The target is an ABC transporter arginine-binding protein from Pasteurellaceae.

Target sequence: MHKKTITFAMEPSYAPFETTNEKGEVIGFDVDIAKALCEELKATCEFKTQSFDSLIAGLKFKNFDAIISGMDITEARQKQVAFTNAYLENSVSYVAMKGKFTPETAKNVGVQNGTTFQQYLSKNAKQYNLKPYASLQSAVLDLKNGRVDMVFGDTPVLAEWLKTEKELDFVVKK

Starting binder sequence: MSRLTREQIEALFGVERRVSRSRLARRFGSRAEEVRFHGIALTLDDLREAGLEAVPVRETVRVDGREVEVTRQRLVPA

Modelled complex:
């Protein structure tokens, strides 16, 4: 009678919130929350993965039931979809190659498409040339290759990247 | 056909309380001036079909020792 499966969508290159394990299964903080909700509801959890900038359109087209993907609640997004109340508060940071750039010296800044980071920098940091990326992984690769000077994004996500990317570090505005 | 039920919508809207009361409770510290709030997104159609409306309520909350004005959602019968 009632819906037995709840399908959540996410962009899974976003540890510690969502990533994939060696078997191709999604894991992370957001996945644990979704599974706990499904368990309480005695429903099967299913997960779909796609690029972050396509999630709201996919939700509106009913390709899945809900988005849980480290997605900030914003006024603009609330015109298109409903949001629960926040389950997490978070921060944002810049990362760069160690010793190469500061926020004052940087010119090219990588951001993920469709994010509040892109909107924030477009409004508040017009000195930067924003380079959009489909994923944070792509932005980090270009940071390492020198195609961007910094990447701007969620602090916990960037911290996860820094665990293995030893030539990168957080940079702070002064 | 493939629509969230009223019970499912209500449970999803309780996510913040469930996270805070469970072994999943975790805080990621803030090191920047901006505070970001993550939520679960649903369709407006599912709320309407369940006879529900999410109405905005403004309130002040503390984040890292600072007062921040946020908009919360309250589910009400439509």
């Amino acid at each position: 009678m009632h819906k037995k499966t709840i399908t959540f969508a996410m962009e899974p290159s976003y540890a510690p919130f969502e990533t994939t394990n060696e078997k191709g299964e999604v894991i992370g903080f957001d996945v644990d929350i979704a599974k706990a909700l499904c368990e309480e509801l005695k429903a099967t959890c299913e997960f779909k993965t796609q690029s972050f900038d396509s999630l709201i359109a996919g939700l509106k087209f009913k390709n899945f039931d809900a988005i849980i993907s480290g997605m900030d609640i914003t006024e603009a997004r609330q015109k298109q979809v409903a949001f629960t109340n926040a389950y997490l508060e978070n921060s944002v940071s810049y990362v760069a190659m160690k010793g190469k750039f500061t926020p004052e010296t940087a010119k090219n800044v990588g951001v993920q498409n469709g994010t509040t980071f892109q909107q924030y920098l477009s409004k508040n940091a017009k000195q930067y040339n924003l380079k959009p990326y489909a994923s944070l992984q792509s932005a980090v690769l270009d940071l390492k290759n020198g195609r961007v000077d910094m990447v701007f994004g969620d602090t916990p996500v960037l911290a996860e990247w820094l665990k293995t990317e030893k030539e990168l570090d957080f940079v702070v505005k002064k | 056909m493939s629509r969230l039920t009223r019970e499912q919508i209500e449970a999803l809207f309780g996510v913040e309380r469930r996270v805070s009361r469970s072994r999943l409770a975790r805080r990621f510290g803030s090191r920047a001036e901006e505070v970001r709030f993550h939520g679960i997104a649903l369709t407006l159609d599912d709320l309407r079909e369940a006879g529900l409306e999410a109405v905005p309520v403004r309130e002040t909350v503390r984040v890292d020792g600072r007062e921040v004005e946020v908009t919360r959602q309250r589910l009400v019968p439509a």

All structures here are models, and every stated effect on binding is a computational judgment of the predicted interface, not a measurement.

Q8->L + I40->V gives a poorer predicted binder than the starting sequence, which remains the working design. Binder Q8, in the first helix, hydrogen bonds to the backbone of target K3. Leucine cannot make that bond, and it also gives up target I6 while keeping L41. Valine at loop position 40 preserves isoleucine's contacts with target I68, T84 and Y87, so position 8 is the likelier source of the loss.

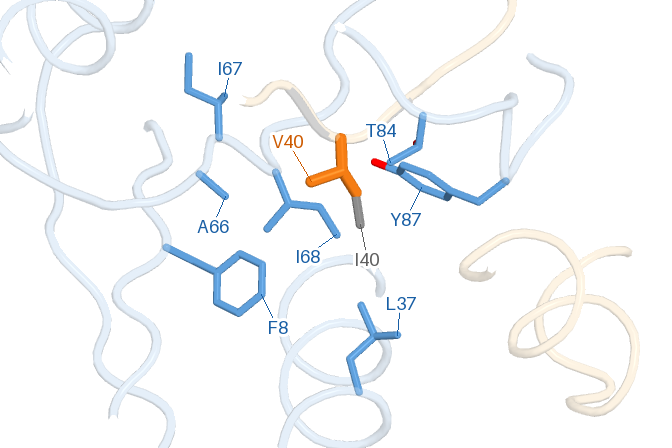
The I40->V site with target I68, T84 and Y87, showing the old side chain in gray, the new one in orange and target residues in blue. Throughout, dashed lines are the polar contacts of just the one model drawn; some don't hold up in repeat predictions, and the text doesn't count them.

With S30->A + A32->Q, predicted binding is unchanged, and neither mutation is kept. Both lie in a binder loop at the edge of the interface. Residue 30 only grazes target S91 in either form, and glutamine at 32 replaces alanine's contact with target V92 with a glancing approach to V92 and S93.

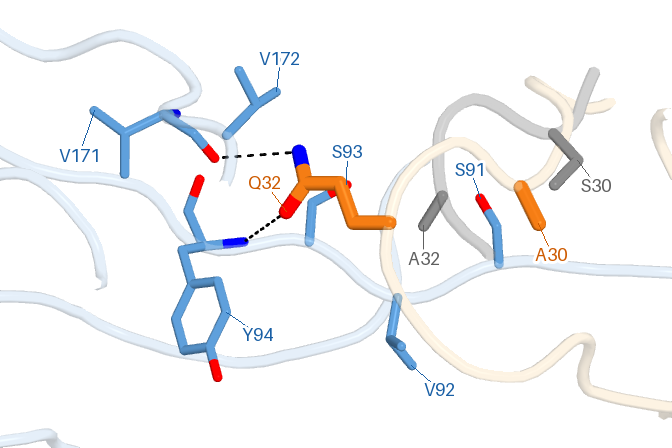
The S30->A and A32->Q sites near target S91, V92 and S93.

L24->T + G29->M scores about level with the working design and is set aside. Binder L24 rests against target D32, whereas threonine finds no consistent partner. Methionine at 29 reaches target E89, where glycine only skirted S91. These loop contacts may offset each other, or both may matter little.

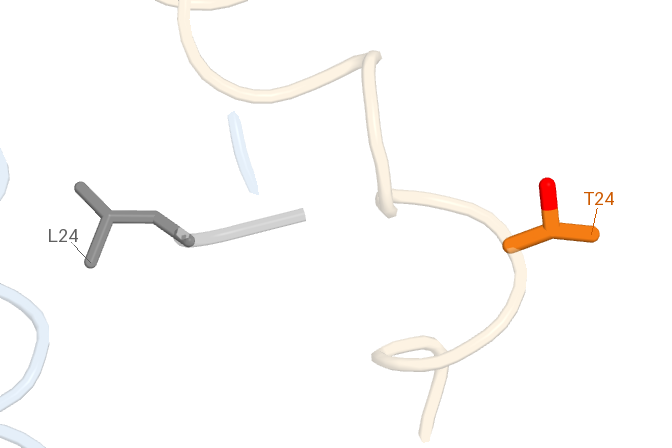
The L24->T site, with the old binder laid onto the new pose and no target residue close enough to draw.

G39->W + T43->Y leaves predicted binding essentially the same and is not carried forward. Tryptophan at loop position 39 lies against target I73, F83, N85 and A86, but the backbone hydrogen bonding of glycine to target M71 disappears. Tyrosine at 43 extends threonine's contact with target L59 to K60 and Q80. The added aromatic surface brings no net gain, perhaps because it costs backbone pairing.

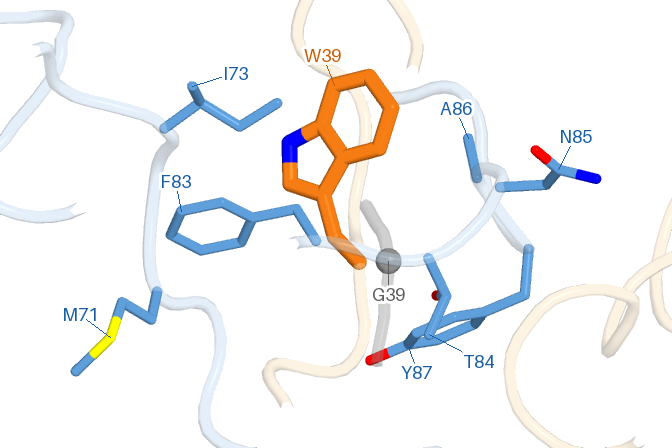
The G39->W site among target M71, I73, F83, N85 and A86.

For F13->W + T43->N, predicted binding is improved, and this mutant becomes the working design. In the first helix, tryptophan keeps phenylalanine's contacts with target F83 and T84, adds A82, and hydrogen bonds to N85 through both backbone and side chain. Binder E16 now bonds to target N85 too. Asparagine at 43 stays against target L59 and hydrogen bonds to the backbone of L59 and K60, a role well suited to its amide. Both mutations add polar anchoring to existing packing, and either could account for the gain.

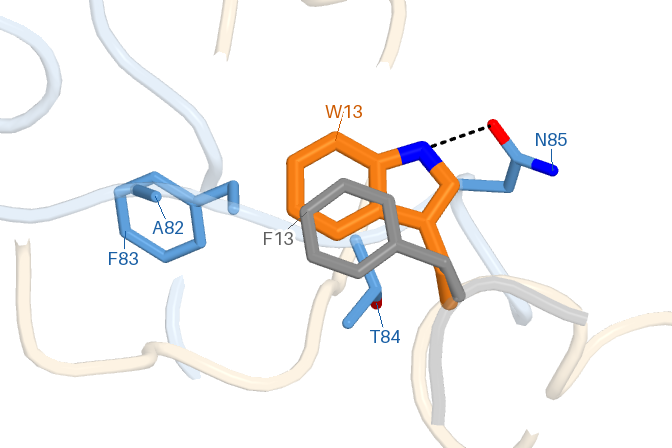
The F13->W site beside target A82, F83, T84 and N85.

R21->L + L42->K is expected to be a weaker binder and is dropped. Leucine at loop position 21 touches target Y87, L88 and E89 but forfeits arginine's salt bridge to E89. Lysine at 42 keeps the backbone pairing with target A82, yet leaves A66 and T84 to hydrogen bond with the backbone of D65. The lost charge pair and the lost nonpolar packing are both plausible causes.

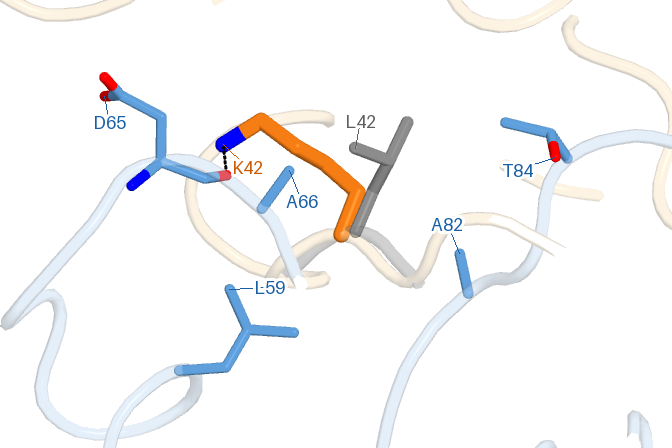
The L42->K site with target D65, A66, A82 and T84.

The calculation does not distinguish A41->S + R72->Y from the working design, which stands. Serine at loop position 41 reproduces alanine's backbone pairing with target I67 and its contacts with V81 and F83, as a similarly small residue might. Binder residue 72, in the third strand, hardly reaches target Q78 with either side chain.

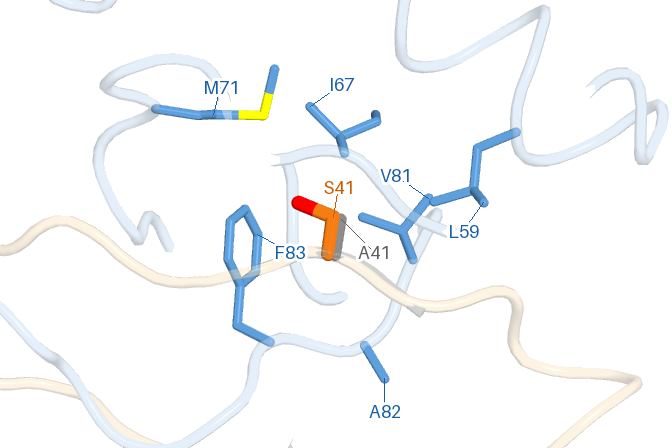
The A41->S site next to target I67, V81 and F83.

A25->S + L44->A is inferior by the score and is discarded. Binder L44, in the second helix, covers target Q80, V81 and A82, while alanine is too short to do more than brush A82. The neighboring contact between binder W13 and target A82 also goes. Residue 25 is marginal to the interface in both forms, so the truncated leucine is the more likely cause.

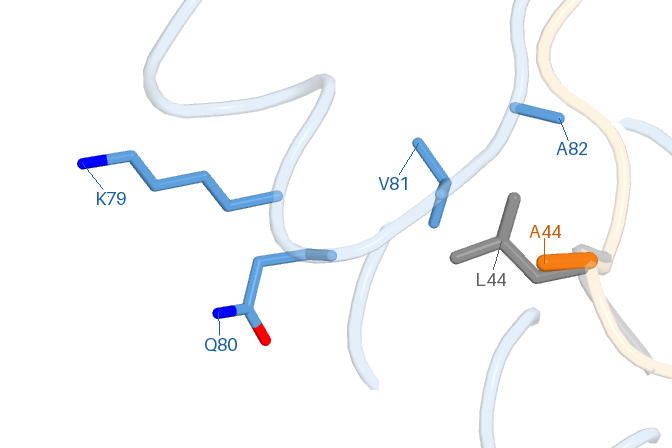
The L44->A site facing target Q80, V81 and A82.

W13->F + R21->K reduces predicted binding, so the working design is retained. Phenylalanine still meets target F83 and T84 but loses A82 and the hydrogen bonds to N85. Lysine at 21, though also positive, does not maintain arginine's salt bridge with target E89. Either loss could explain the result.

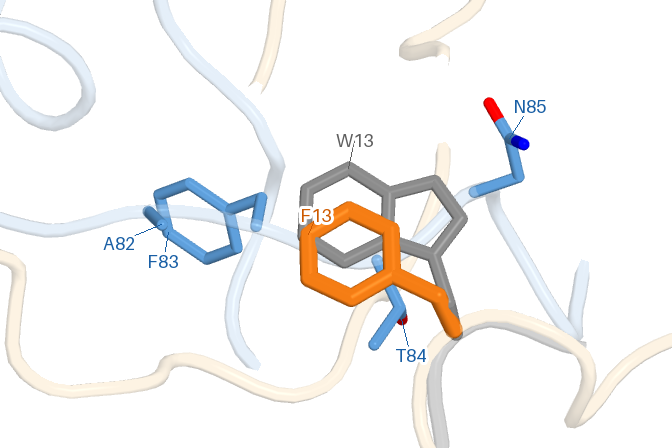
The W13->F site with target A82, F83, T84 and N85.

After L4->P + A41->N, predicted binding is about the same, and the pair is not adopted. Proline near the binder's N-terminus touches target K3 in place of leucine's partners, I6 and D65. Asparagine at 41 keeps alanine's contacts and adds a hydrogen bond to the backbone of target A82, while binder F37 loses its backbone pairing with target I73. Both mutated sites appear to tolerate some variation.

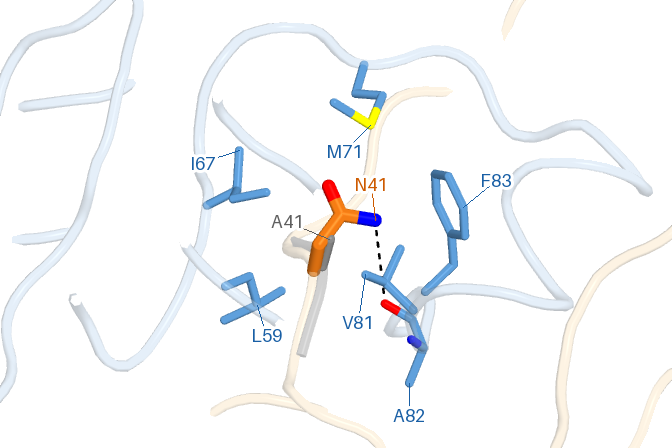
The A41->N site among target I67, V81, A82 and F83.

R36->Y + V63->I is disfavored by the calculation and is not kept. Binder R36, in the first strand, forms a salt bridge with target D72 and a hydrogen bond with T116. Tyrosine occupies much the same place and preserves the backbone pairing with target N90, but makes neither side-chain bond. Since residue 63 only skims target E89 before and after, the result probably reflects the loss of a positive charge beside D72.

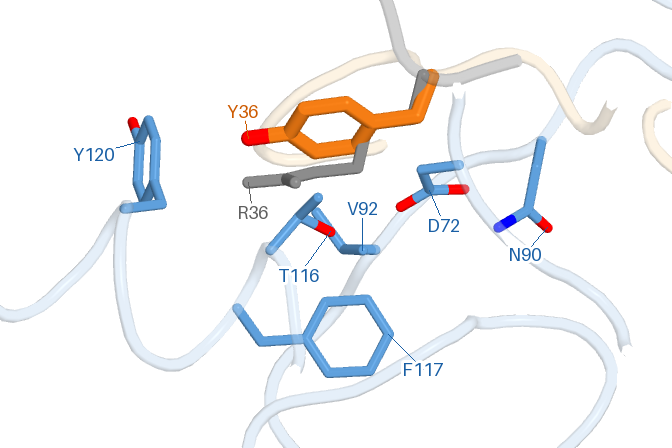
The R36->Y site with target D72, N90, V92 and T116.

V19->M + A32->D makes no appreciable difference to predicted binding, and the working design stays. Methionine in the loop after the first helix exchanges valine's contact with target I33 for F29 and Y87, one hydrophobic arrangement for another. Aspartate at 32 makes only a passing approach to target K174, where alanine had no stable partner.

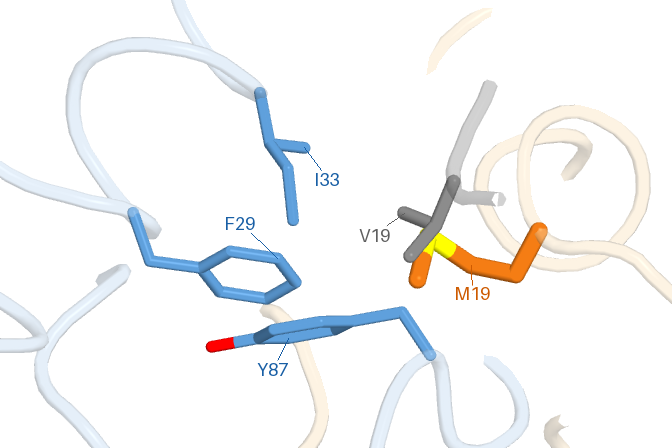
The V19->M site near target F29, I33 and Y87.

F28->M + N43->W is a poorer predicted binder and is rejected. Binder F28 lies against target F170, whereas methionine scarcely reaches the target, near T155. Tryptophan at 43 spreads over target L59, K60, Q80 and V81 but lacks asparagine's hydrogen bonds to the backbone. Bulk alone is an unlikely explanation, as tyrosine was tolerated here in place of threonine. The missing bonds or the missing ring at 28 fit better.

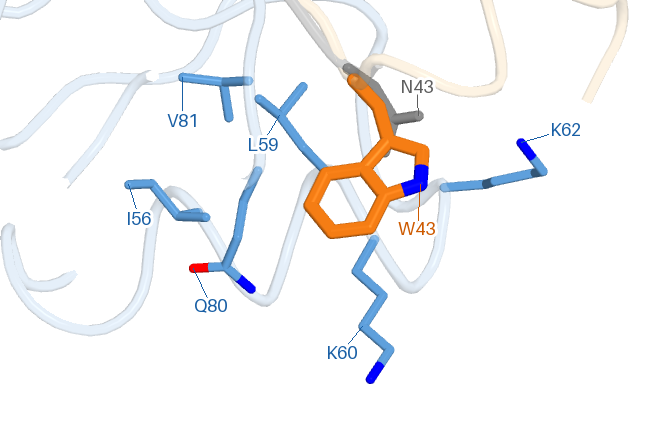
The N43->W site with target L59, K60, Q80 and V81.

L24->P + H38->K is expected to be a stronger binder and takes over as the working design. Lysine in the first strand retains histidine's hydrogen bonds to the backbone of target G70, Y87 and L88. It gives up target M71 and N90 but forms salt bridges with D72 and D154, acidic residues that suit a long, reliably charged side chain. Proline at 24 keeps target F29, trades L88 and P156 for P16, and may stiffen its loop. Binder E34 also gains backbone pairing with target V92. The salt bridges are an attractive explanation, although the two mutations are not tested separately.

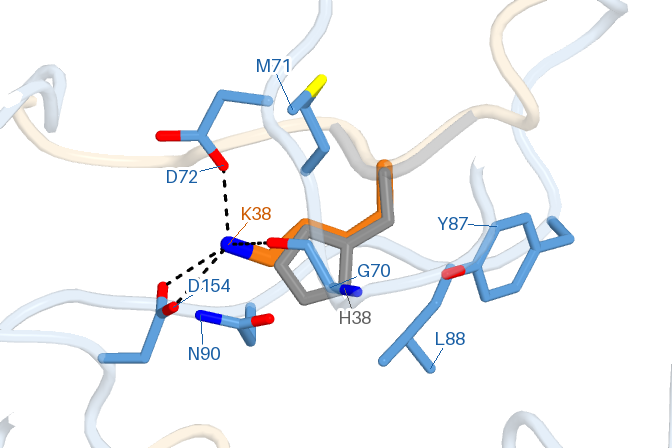
The H38->K site with target G70, D72, Y87, L88 and D154.

Predicted binding is reduced by G39->Q + L42->I, and neither mutation is carried forward. Glutamine keeps the backbone pairing with target M71 and adds contacts with I73, F83, N85 and A86, along with a hydrogen bond to the backbone of T84. Isoleucine at 42 still pairs with target A82 but loses leucine's packing against A66 and T84, and binder W13 loses part of its hold on target A82 and N85. Because position 39 earlier accepted tryptophan, the altered branching at 42 is the stronger suspect.

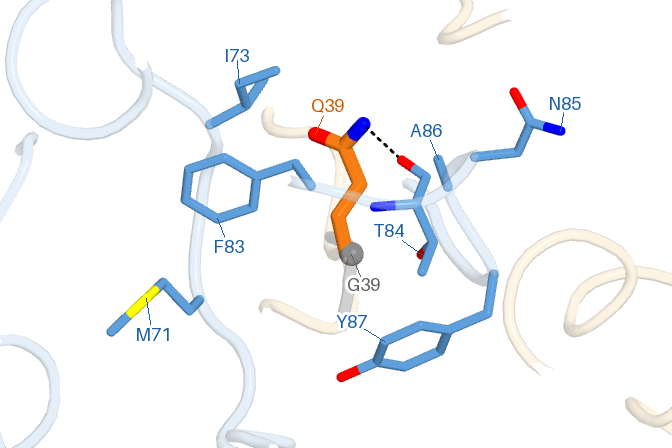
The G39->Q site among target M71, I73, F83, T84, N85 and A86.

L4->I + W13->F is inferior by the score, leaving the working design in place. Isoleucine at 4 keeps target D65 but not I6. Phenylalanine at 13 again loses target A82 and the hydrogen bonds to N85. W13->F has now fared poorly with different partner mutations, and position 4 tolerated proline, which points to tryptophan as the important residue.

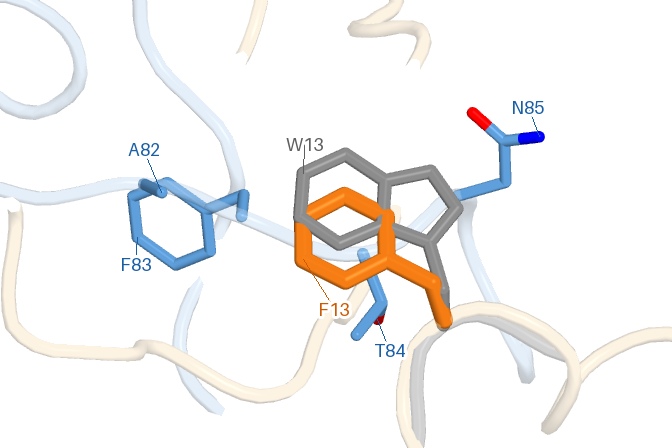
The W13->F site alongside target A82, F83, T84 and N85.

L4->M + I40->V leaves predicted binding unchanged and is not adopted. Methionine at 4 loses target I6 just as isoleucine did, here without a net penalty. Valine at 40 again reproduces isoleucine's contacts with target I68, T84 and Y87. This supports the inference that W13->F and Q8->L drove the earlier losses in their respective mutants.

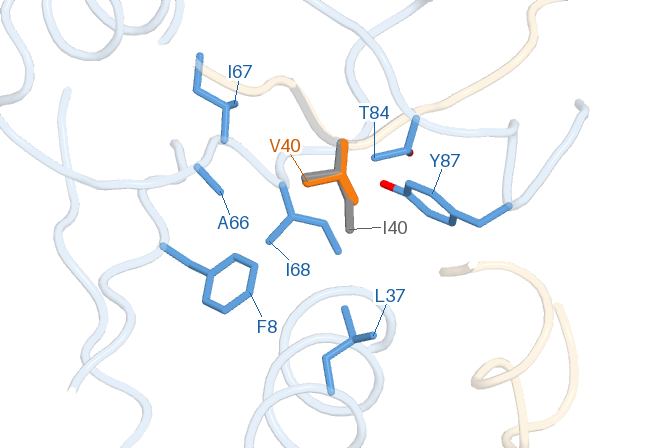
The I40->V site with target I68, T84 and Y87.

The best design carries F13->W + L24->P + H38->K + T43->N. It is a far better predicted binder than the starting sequence, and its interface is modelled with confidence.

Final binder sequence: MSRLTREQIEALWGVERRVSRSRPARRFGSRAEEVRFKGIALNLDDLREAGLEAVPVRETVRVDGREVEVTRQRLVPA

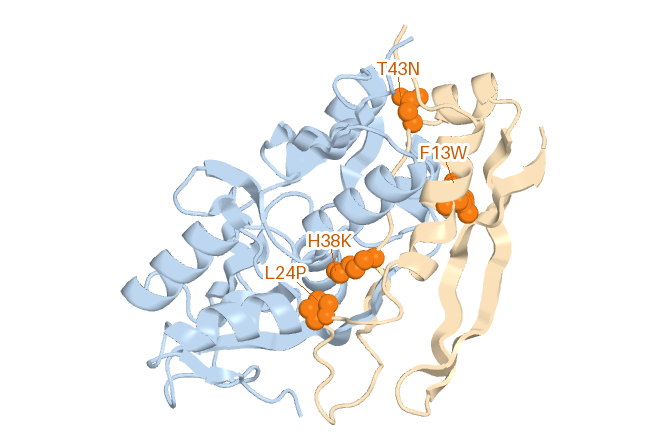
The whole final complex, with the target in pale blue, the binder in pale orange and side chains that differ from the start as orange spheres.

Against this target, the predictions favor an extended binder segment, residues 34 to 42, that hydrogen bonds along the target backbone at I67, M71, I73, A82, T84, Y87, L88, N90 and V92. Its preferred side chains are arginine at 36 for target D72, lysine at 38 for target D72 and D154, a branched hydrophobe at 40 for target I68 and Y87, and leucine at 42 for target A66 and T84. Around this segment, the calculations favor binder W13 over target residues 82 to 85, an amide at 43 for the backbone of target L59 and K60, and leucine at 44 over target residues 80 to 82. Binder Q8, R21 and F28 are prudent to keep and P24 accompanies a gain, though all this evidence comes from paired mutations. Binder positions 4, 19, 30, 32, 41 and 72 appear more permissive. The changes to avoid are removing the positive charge near target D72, shrinking binder residues 13 or 44, replacing binder L42, and giving up hydrogen bonds merely to add bulk.